# Designing an antibody against a Nocardia DUF6573 protein

A proline sits between an aspartate and a glycine in a loop of our target, a DUF6573 family protein from Nocardia. The binder is an antibody Fv, numbered sequentially along each chain.

Target sequence: MPDIPIAYTYSREQAIASGALRDVSDLARQAGFARPVALTEQAWTHAVAWDHDGALGQSTTGRTLVVLTMARPAIEAAYAAMADADPGSTVRAEFSVLRLVNGSTDTKPHPIALAIHYGPGDNGEPVVTIMRARES

Starting heavy and light chains: VH: QVQLKESGPGLVAPSQSLSITCTVSGLSLTSYPFNWVRQPPGKGLEWLGMIGSGTKTWYNSTLKSRLSISKDNSKSQIFLKMNSLQTIDDARYYCVRLELLDGPYFYWGQGTLVTVSA VL: QAVVTQESALTTSPGETVTLTCRSSTGAIVRGQDLNWVQEKPDHLFTGLIGAVDVRAPGVPARFSGSLIGDKAALTITGAQTEDEAIYFCALWIFRVSVFGGGTKLTVL

In silico complex, binder last:
């Protein structure tokens, strides 16, 4: 059991350790992210996971890179649209990716609605979380 | 090409006010926050304050009562005003563009020297 | 009030690898934190080198790299050159306030 006080609080570090968040920070650097990046379990399952061993040219690495590549301009645009931005700002943007859906027999790509959130991590450092748009 | 150029009075008498202008070219002031930083002769760097991409400001707490940062988006100018100058305020004053997603302090102006003398 | 601490001076030779460190009184420095390295060259020329601990600014030579070593941030110059003789400042952004270290004077002989 994580070392949590009586009021239920989970740290980002604990969420990554438990698998509730999937840390993709190293791969995200290739898509231009300077901050740590993680996907929620729902975003991973619906937009990234692939059980078909490279079939149809798909891989978890490739699918992750597509999500990250589409997420970057969405958060940049949201920051640019803010009325008054500073390093402590929190920002959310929605975007979509076209996915061959894992666990479906349909070979036609379908849009998956996602969201990206830029905000403070456990130490106040900026961190990025990618989730399904309807997840919270 | 983005450029930051500071201009100020050079010499200021003790107890007087300092006004420095940072003129920005190559981008809109509504796209980035900006900082003021100073370096006293032979010493390290001191952060003075920041103005956001809008109008919010934050100041070094030890200097807060003497500082005012503002900007004029139509002139692409950012202003630093400091009151009640003393010789301890001798420094080179810098305007610095703040990078939001990838971290601050990437783009510095050349600085402008301010000397406080009787 | 946070304090950022750096070595006051280091000496290296051309072609050598040298590492400068930066420590925060507020705790361990972590990946993605707004920790920056800034170079001051003669005639008061300041250049941002590294942001977010380990992200090299555009146009900065590849010999400059940022990393974490234990609780500290590090700036490593791999194959130092004579033009790298400069003062290097570490800056940490905390809750809309920036704190600079005292700077490390690097001499390349």
């Amino acid at each position: 059991m994580p070392d949590i006080p009586i009021a239920y609080t989970y740290s980002r570090e604990q969420a990554i350790a438990s698998g509730a968040l999937r840390d993709v920070s190293d791969l995200a650097r290739q898509a231009g992210f300077a901050r740590p990046v993680a996907l929620t379990e729902q975003a991973w399952t619906h937009a990234v996971a692939w059980d078909h061993d490279g079939a149809l040219g798909q891989s978890t690495t490739g699918r992750t890179l597509v999500v990250l590549t589409m997420a970057r301009p969405a958060i940049e645009a949201a920051y640019a649209a803010m009325a008054d931005a500073d390093p402590g700002s929190t920002v959310r943007a929605e975007f979509s990716v076209l996915r061959l859906v894992n666990g479906s027999t349909d070979t036609k790509p379908h849009p998956i609605a996602l969201a990206i959130h830029y905000g403070p991590g456990d130490n106040g450092e900026p961190v990025v979380t990618i989730m399904r748009a309807r997840e919270s | 090409q983005v450029q930051l150029k500071e201009s100020g009075p050079g010499l200021v008498a003790p107890s007087q006010s300092l006004s420095i202008t940072c003129t920005v070219s190559g981008l809109s002031l509504t796209s980035y926050p900006f900082n003021w930083v100073r370096q006293p002769p032979g010493k390290g760097l001191e952060w003075l304050g920041m103005i956001g991409s809008g109008t919010k400001t934050w100041y070094n707490s030890t200097l807060k009562s003497r500082l005012s940062i503002s900007k004029d988006n139509s002139k692409s100018q950012i202003f630093l005003k400091m009151n009640s100058l003393q010789t301890i305020d001798d420094a080179r004053y810098y305007c610095v563009r703040l990078e939001l997603l990838d971290g601050p302090y990437f783009y510095w102006g050349q600085g402008t020297l301010v000397t406080v003398s009787a | 009030q946070a304090v950022v601490t750096q070595e006051s001076a280091l000496t290296t030779s051309p072609g050598e690898t040298v590492t400068l460190t930066c420590r925060s009184s507020t705790g361990a420095i972590v990946r993605g934190q707004d920790l920056n390295w800034v170079q001051e060259k003669p005639d008061h020329l300041f250049t941002g080198l590294i942001g977010a601990v380990d992200v090299r600014a555009p146009g900065v030579p590849a010999r400059f790299s940022g990393s974490l070593i234990g609780d500290k941030a590090a700036l490593t110059i791999t194959g130092a050159q004579t033009e790298d003789e400069a003062i290097y400042f570490c800056a940490l952004w905390i809750f809309r306030v920036s704190v600079f270290g005292g700077g490390t004077k690097l001499t390349v002989l």

That proline, target Pro87, starts out against heavy Met50, Leu98 and Leu100 and light Trp93. Heavy CDR-H3 also reaches a target helix carrying Arg72 and Tyr79, while light CDR-L1 meets target Asp26 and Arg35. Every structure and outcome here comes from computation, with nothing measured in a laboratory.

## Heavy Leu101 to Phe

What happens when an aromatic ring replaces this CDR-H3 leucine?

Prediction: affinity holds about level. The ring keeps leucine's contacts with target Glu76, Tyr79 and Tyr118 and adds Ile75, but heavy Leu100 loses its backbone hydrogen bond to target Tyr118. Gain and loss may cancel, and the starting antibody remains the working design.

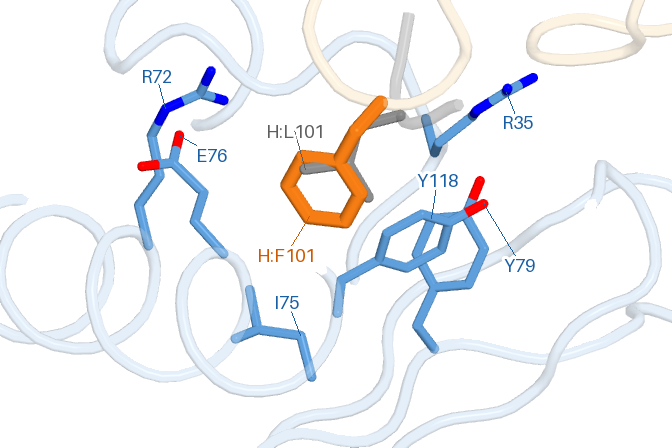
Heavy Leu101 to Phe near target Ile75, Tyr79 and Tyr118, with the old side chain gray, the new one orange and target residues blue. In every panel, a dashed line is a polar contact in that particular model; the text counts only contacts that most of the models share.

## Light Gly32 to Tyr and Asp34 to Val

How does CDR-L1 respond to a ring at one position and a branched hydrocarbon at another?

Prediction: affinity falls sharply, and no reliable binding mode emerges. Both original residues hold target Arg35, glycine through a backbone hydrogen bond and aspartate through a salt bridge. Valine cannot pair with that charge and tyrosine may crowd the loop, though their effects cannot be separated.

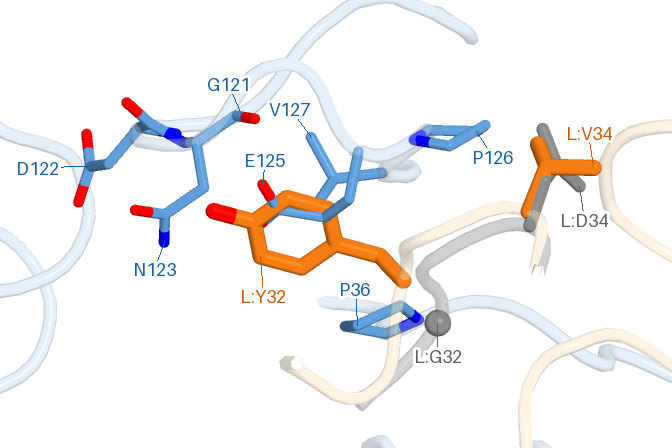
Light Gly32 to Tyr and Asp34 to Val, laid onto the earlier pose near target Pro36, Glu125 and Pro126.

## Heavy Gly103 to Pro

What follows from putting the most constrained residue in place of the most flexible?

Prediction: affinity rises, and this becomes the working design. Glycine has no stable contact, whereas proline rests against target Ala34. Heavy Pro33 also gains contact with target Asp86, and heavy Leu101 with target Ile75, although heavy Leu100 loses its backbone bond to target Arg35. Proline may steady CDR-H3 in a shape that suits the surface.

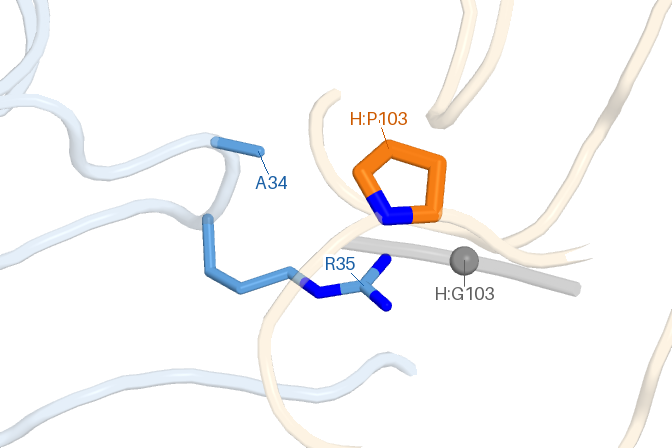
Heavy Gly103 to Pro beside target Ala34 and Arg35.

## Heavy Ser53 to Phe and light Trp93 to Met

Suppose CDR-H2 gains a ring while CDR-L3 loses one?

Prediction: there is little change in affinity, so the working design stands. Heavy Phe53 trades serine's hydrogen bonds with target Ala85 for packing against Tyr79, Ala80 and Ala83. Light Met93 gives up tryptophan's contact with target Pro87. Heavy Lys56 gains a salt bridge to target Asp86 as heavy Pro33 and Met50 leave it, suggesting an even exchange overall.

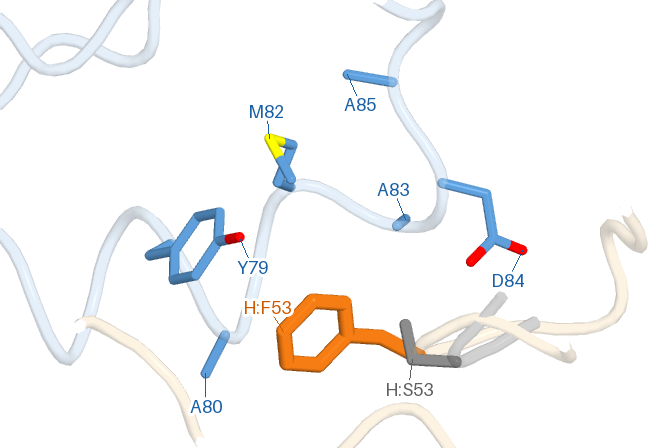
Heavy Ser53 to Phe near target Tyr79, Ala80, Ala83 and Ala85.

## Heavy Gly52 to Lys and light Val30 to Ile

What do longer side chains do in CDR-H2 and CDR-L1?

Prediction: a large fall in affinity. Light Ile30 keeps valine's contacts with target Asn123 and Glu125. Heavy Gly52 only grazes target Asp84 and Ala85, while lysine reaches Tyr79 with a hydrogen bond. However, heavy Pro33 and Met50 lose contacts on the target's Pro87 loop. Lysine may unseat that loop, though it is not tested alone.

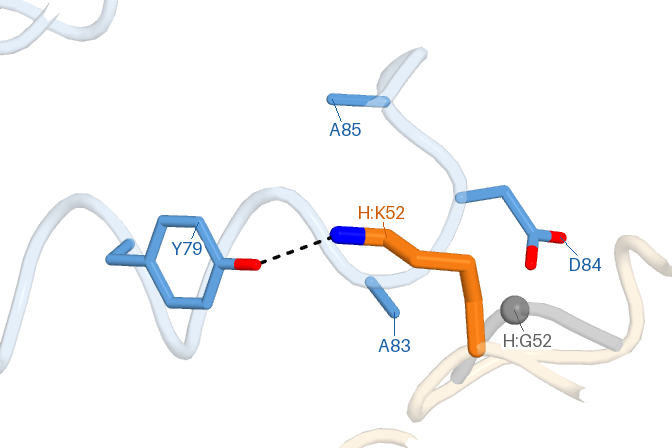
Heavy Gly52 to Lys near target Tyr79, Asp84 and Ala85.

## Heavy Asp102 to Ile

What if this CDR-H3 charge becomes a hydrophobic side chain?

Prediction: affinity drops steeply. Aspartate's salt bridge with target Arg72 gives way to isoleucine packing on target Phe33, and light Arg96 loses contact with target Gly88. The new packing seems a poor substitute for the charge pair.

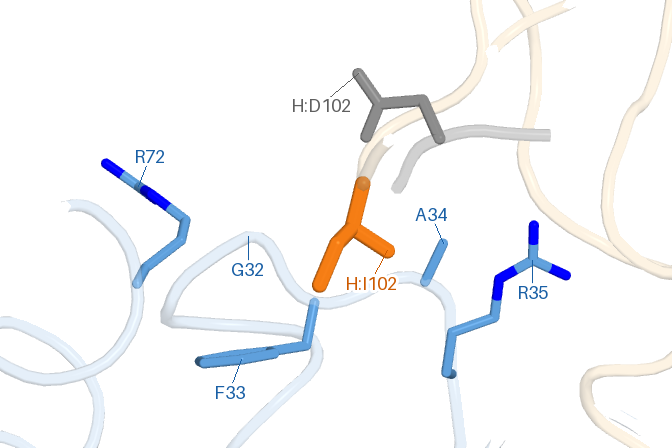
Heavy Asp102 to Ile near target Phe33 and Arg72.

## Heavy Leu101 to Phe, with Pro103 present

How does the ring fare now that CDR-H3 carries the new proline?

Prediction: affinity again stays about the same, and the working design keeps leucine. Phenylalanine retains contact with target Ile75, Tyr79 and Tyr118 and extends to Phe33, Arg72 and Val128. The contacts do not explain why this broader packing brings no clear gain.

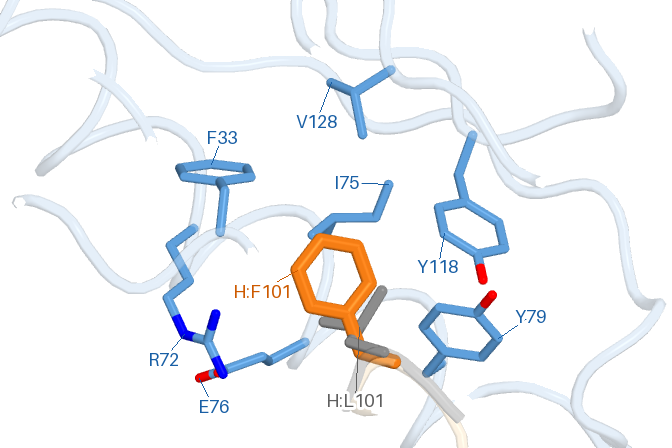
Heavy Leu101 to Phe among target Phe33, Arg72, Ile75, Tyr79, Tyr118 and Val128.

## Heavy Gly52 to Leu and Pro103 to Asp

What comes of adding bulk in CDR-H2 and a negative charge in CDR-H3?

Prediction: affinity falls far, leaving the complex without a dependable arrangement. Leucine may need more room than glycine has beside target Asp84 and Ala85. Aspartate removes both proline's rigidity and the ring that meets target Ala34. Either change could be responsible.

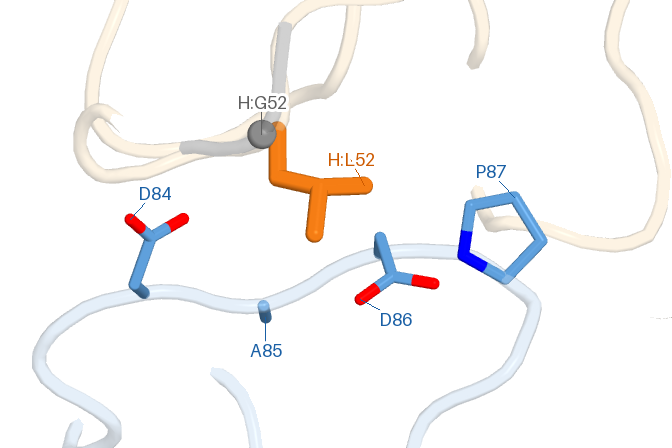
Heavy Gly52 to Leu, laid onto the earlier pose beside target Asp84 through Pro87.

## Heavy Leu101 to Phe and light Trp93 to Tyr

What happens when the CDR-H3 ring is paired with a different aromatic residue in CDR-L3?

Prediction: affinity goes up, and both changes enter the working design. Heavy Phe101 makes the same broad contacts as it does alone. Light Tyr93 keeps tryptophan's packing on target Pro87 and adds a hydrogen bond to Asp86, while heavy Met50 loses contact with Pro87. Since phenylalanine alone is neutral, tyrosine probably supplies the gain, although it may depend on that partner.

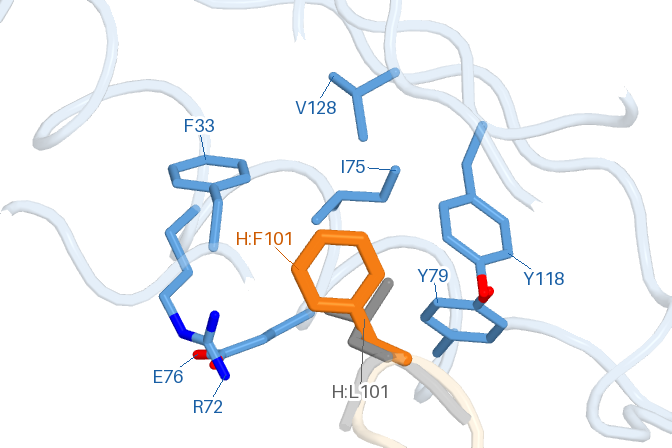
Heavy Leu101 to Phe near target Phe33, Ile75, Tyr79 and Tyr118.

## Heavy Ser53 to Leu and light Ser98 to Tyr

How does the interface take to larger residues in place of these serines?

Prediction: affinity falls. Heavy Leu53 packs against target Ala85 but loses serine's hydrogen bonds with Asp84 and Ala85. Light Ser98 has no stable contact, and tyrosine only brushes target Pro87. Heavy Pro33 also lets go of target Asp86 and Pro87, so the scattered gains elsewhere apparently do not make up for the losses.

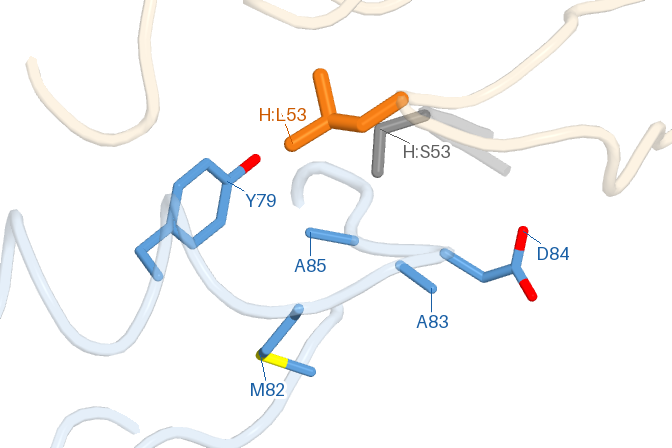
Heavy Ser53 to Leu near target Tyr79, Asp84 and Ala85.

## Heavy Ser53 to Leu and Leu100 to Ile

And if that leucine comes with a shift in side-chain branching in CDR-H3?

Prediction: the result is lower affinity. Heavy Leu53 keeps only the backbone-to-backbone bond with target Ala85 from serine's hydrogen bonds. Heavy Ile100 still meets target Tyr79 but loses leucine's contacts with Ala85 and Asp86, and heavy Gly54 loses its bond to target Asp84. The grip on this loop looks looser, with neither change isolated.

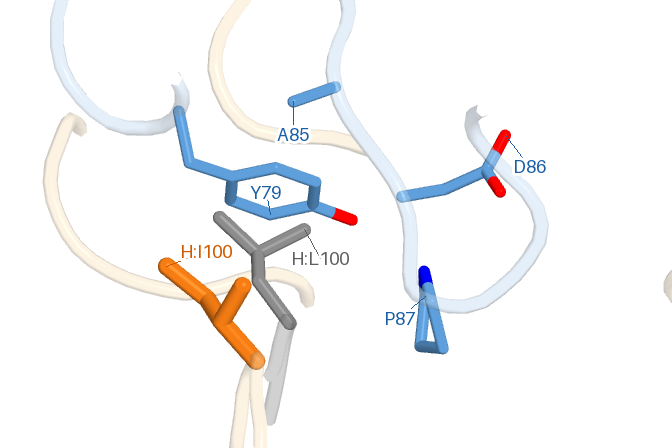
Heavy Leu100 to Ile near target Tyr79, Ala85, Asp86 and Pro87.

## Light Arg31 to Glu

What does reversing this CDR-L1 charge do?

Prediction: affinity falls heavily, with no trustworthy placement of the antibody. Arginine forms a salt bridge with target Asp26 while lying near the like-charged target Arg29. Glutamate could suit Arg29 but would repel Asp26, which appears to be the more important partner.

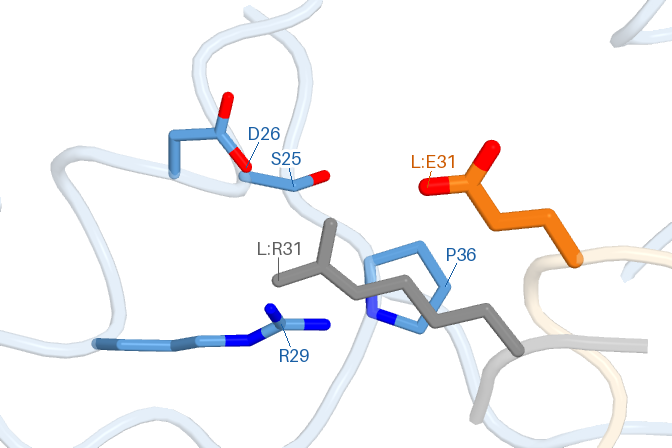
Light Arg31 to Glu near target Ser25, Asp26 and Arg29.

## Heavy Ser53 to Ala and light Gly32 to Tyr

What if CDR-H2 loses a hydroxyl while CDR-L1 gains a ring?

Prediction: a steep fall in affinity, and the binding mode becomes uncertain. Alanine lacks the hydroxyl that serine can offer the backbone of target Ala85. Tyrosine replaces the glycine whose backbone bonds to target Arg35. Both designs with light Tyr32 fare poorly, which casts suspicion on it, but each carries another change.

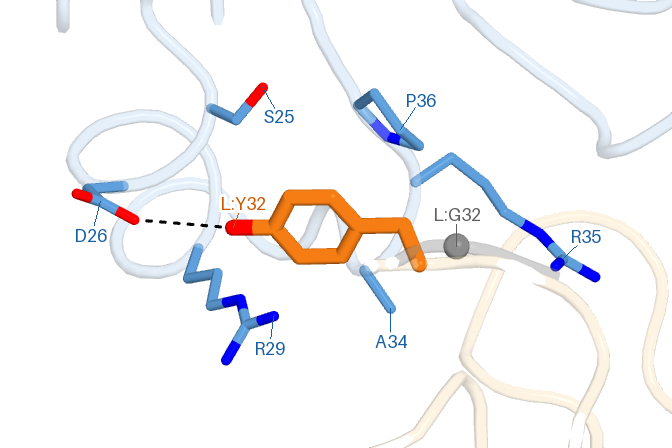
Light Gly32 to Tyr near target Arg29, Ala34, Arg35 and Pro36.

## Heavy Gly52 to Lys and light Arg31 to Thr

How does the design fare with a positive charge added to the heavy chain and one removed from the light?

Prediction: affinity is far lower, and no convincing complex forms. Threonine cannot replace arginine's salt bridge to target Asp26, and lysine again brings bulk beside target Asp84 and Ala85. Either could account for the fall.

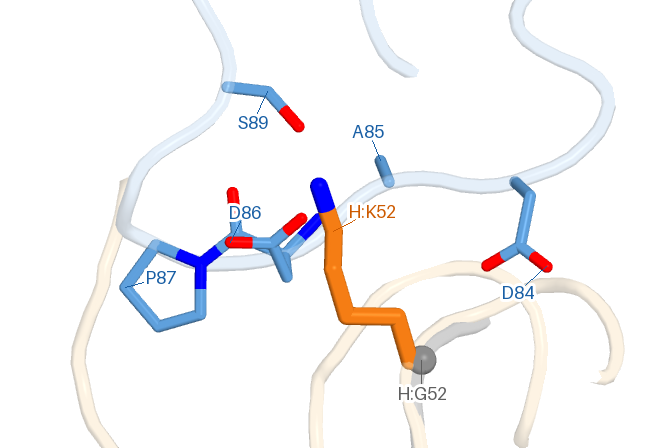
Heavy Gly52 to Lys, laid onto the earlier pose near target Asp84, Ala85 and Asp86.

## Heavy Pro104 to Glu and light Arg96 to Asn

What happens with a new acid in CDR-H3 and a neutral amide in CDR-L3?

Prediction: affinity falls a long way, and the antibody's position is unresolved. Heavy Pro104 only skims target Arg35, but may help shape its own loop. Light Arg96 makes a salt bridge with target Asp86 and a hydrogen bond to the Gly88 backbone, and asparagine lacks its charge and reach. The two effects cannot be told apart.

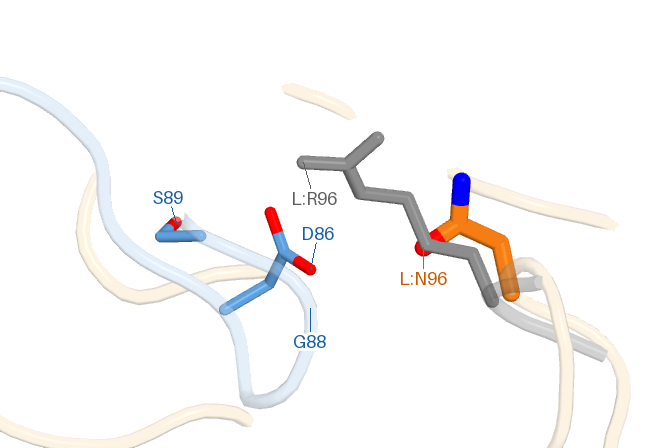
Light Arg96 to Asn, laid onto the earlier pose beside target Asp86, Gly88 and Ser89.

## What this target wants from a binder

The best design combines heavy Gly103 to Pro, heavy Leu101 to Phe and light Trp93 to Tyr. Its predicted affinity is far above the starting antibody's, and its interface is modelled with confidence.

Its sequences are: VH: QVQLKESGPGLVAPSQSLSITCTVSGLSLTSYPFNWVRQPPGKGLEWLGMIGSGTKTWYNSTLKSRLSISKDNSKSQIFLKMNSLQTIDDARYYCVRLELFDPPYFYWGQGTLVTVSA VL: QAVVTQESALTTSPGETVTLTCRSSTGAIVRGQDLNWVQEKPDHLFTGLIGAVDVRAPGVPARFSGSLIGDKAALTITGAQTEDEAIYFCALYIFRVSVFGGGTKLTVL

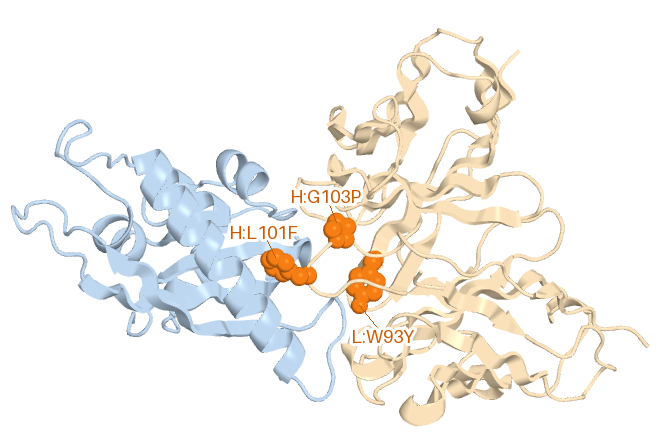
The whole final complex, with the target pale blue, the binder pale orange and the changed side chains as orange spheres.

The predictions favor a close hold on the target loop from Asp84 to Gly88. Light Tyr93 offers a ring to Pro87 and a hydrogen bond to Asp86, light Arg96 supplies a positive charge, and the backbone of heavy residues 53 to 56 bonds to Asp84. In CDR-H3 they favor proline at 103, with leucine at 100 and leucine or phenylalanine at 101 against target Tyr79.

They also favor keeping charges paired: heavy Asp102 with target Arg72, light Arg31 with target Asp26 and, less directly tested, light Asp34 with target Arg35. Designs that break these pairs or enlarge heavy Gly52 or light Gly32 are predicted to bind much more weakly, and those with leucine at heavy 53 also lose ground. The evidence against those larger side chains comes only from paired changes, so avoiding them is a precaution.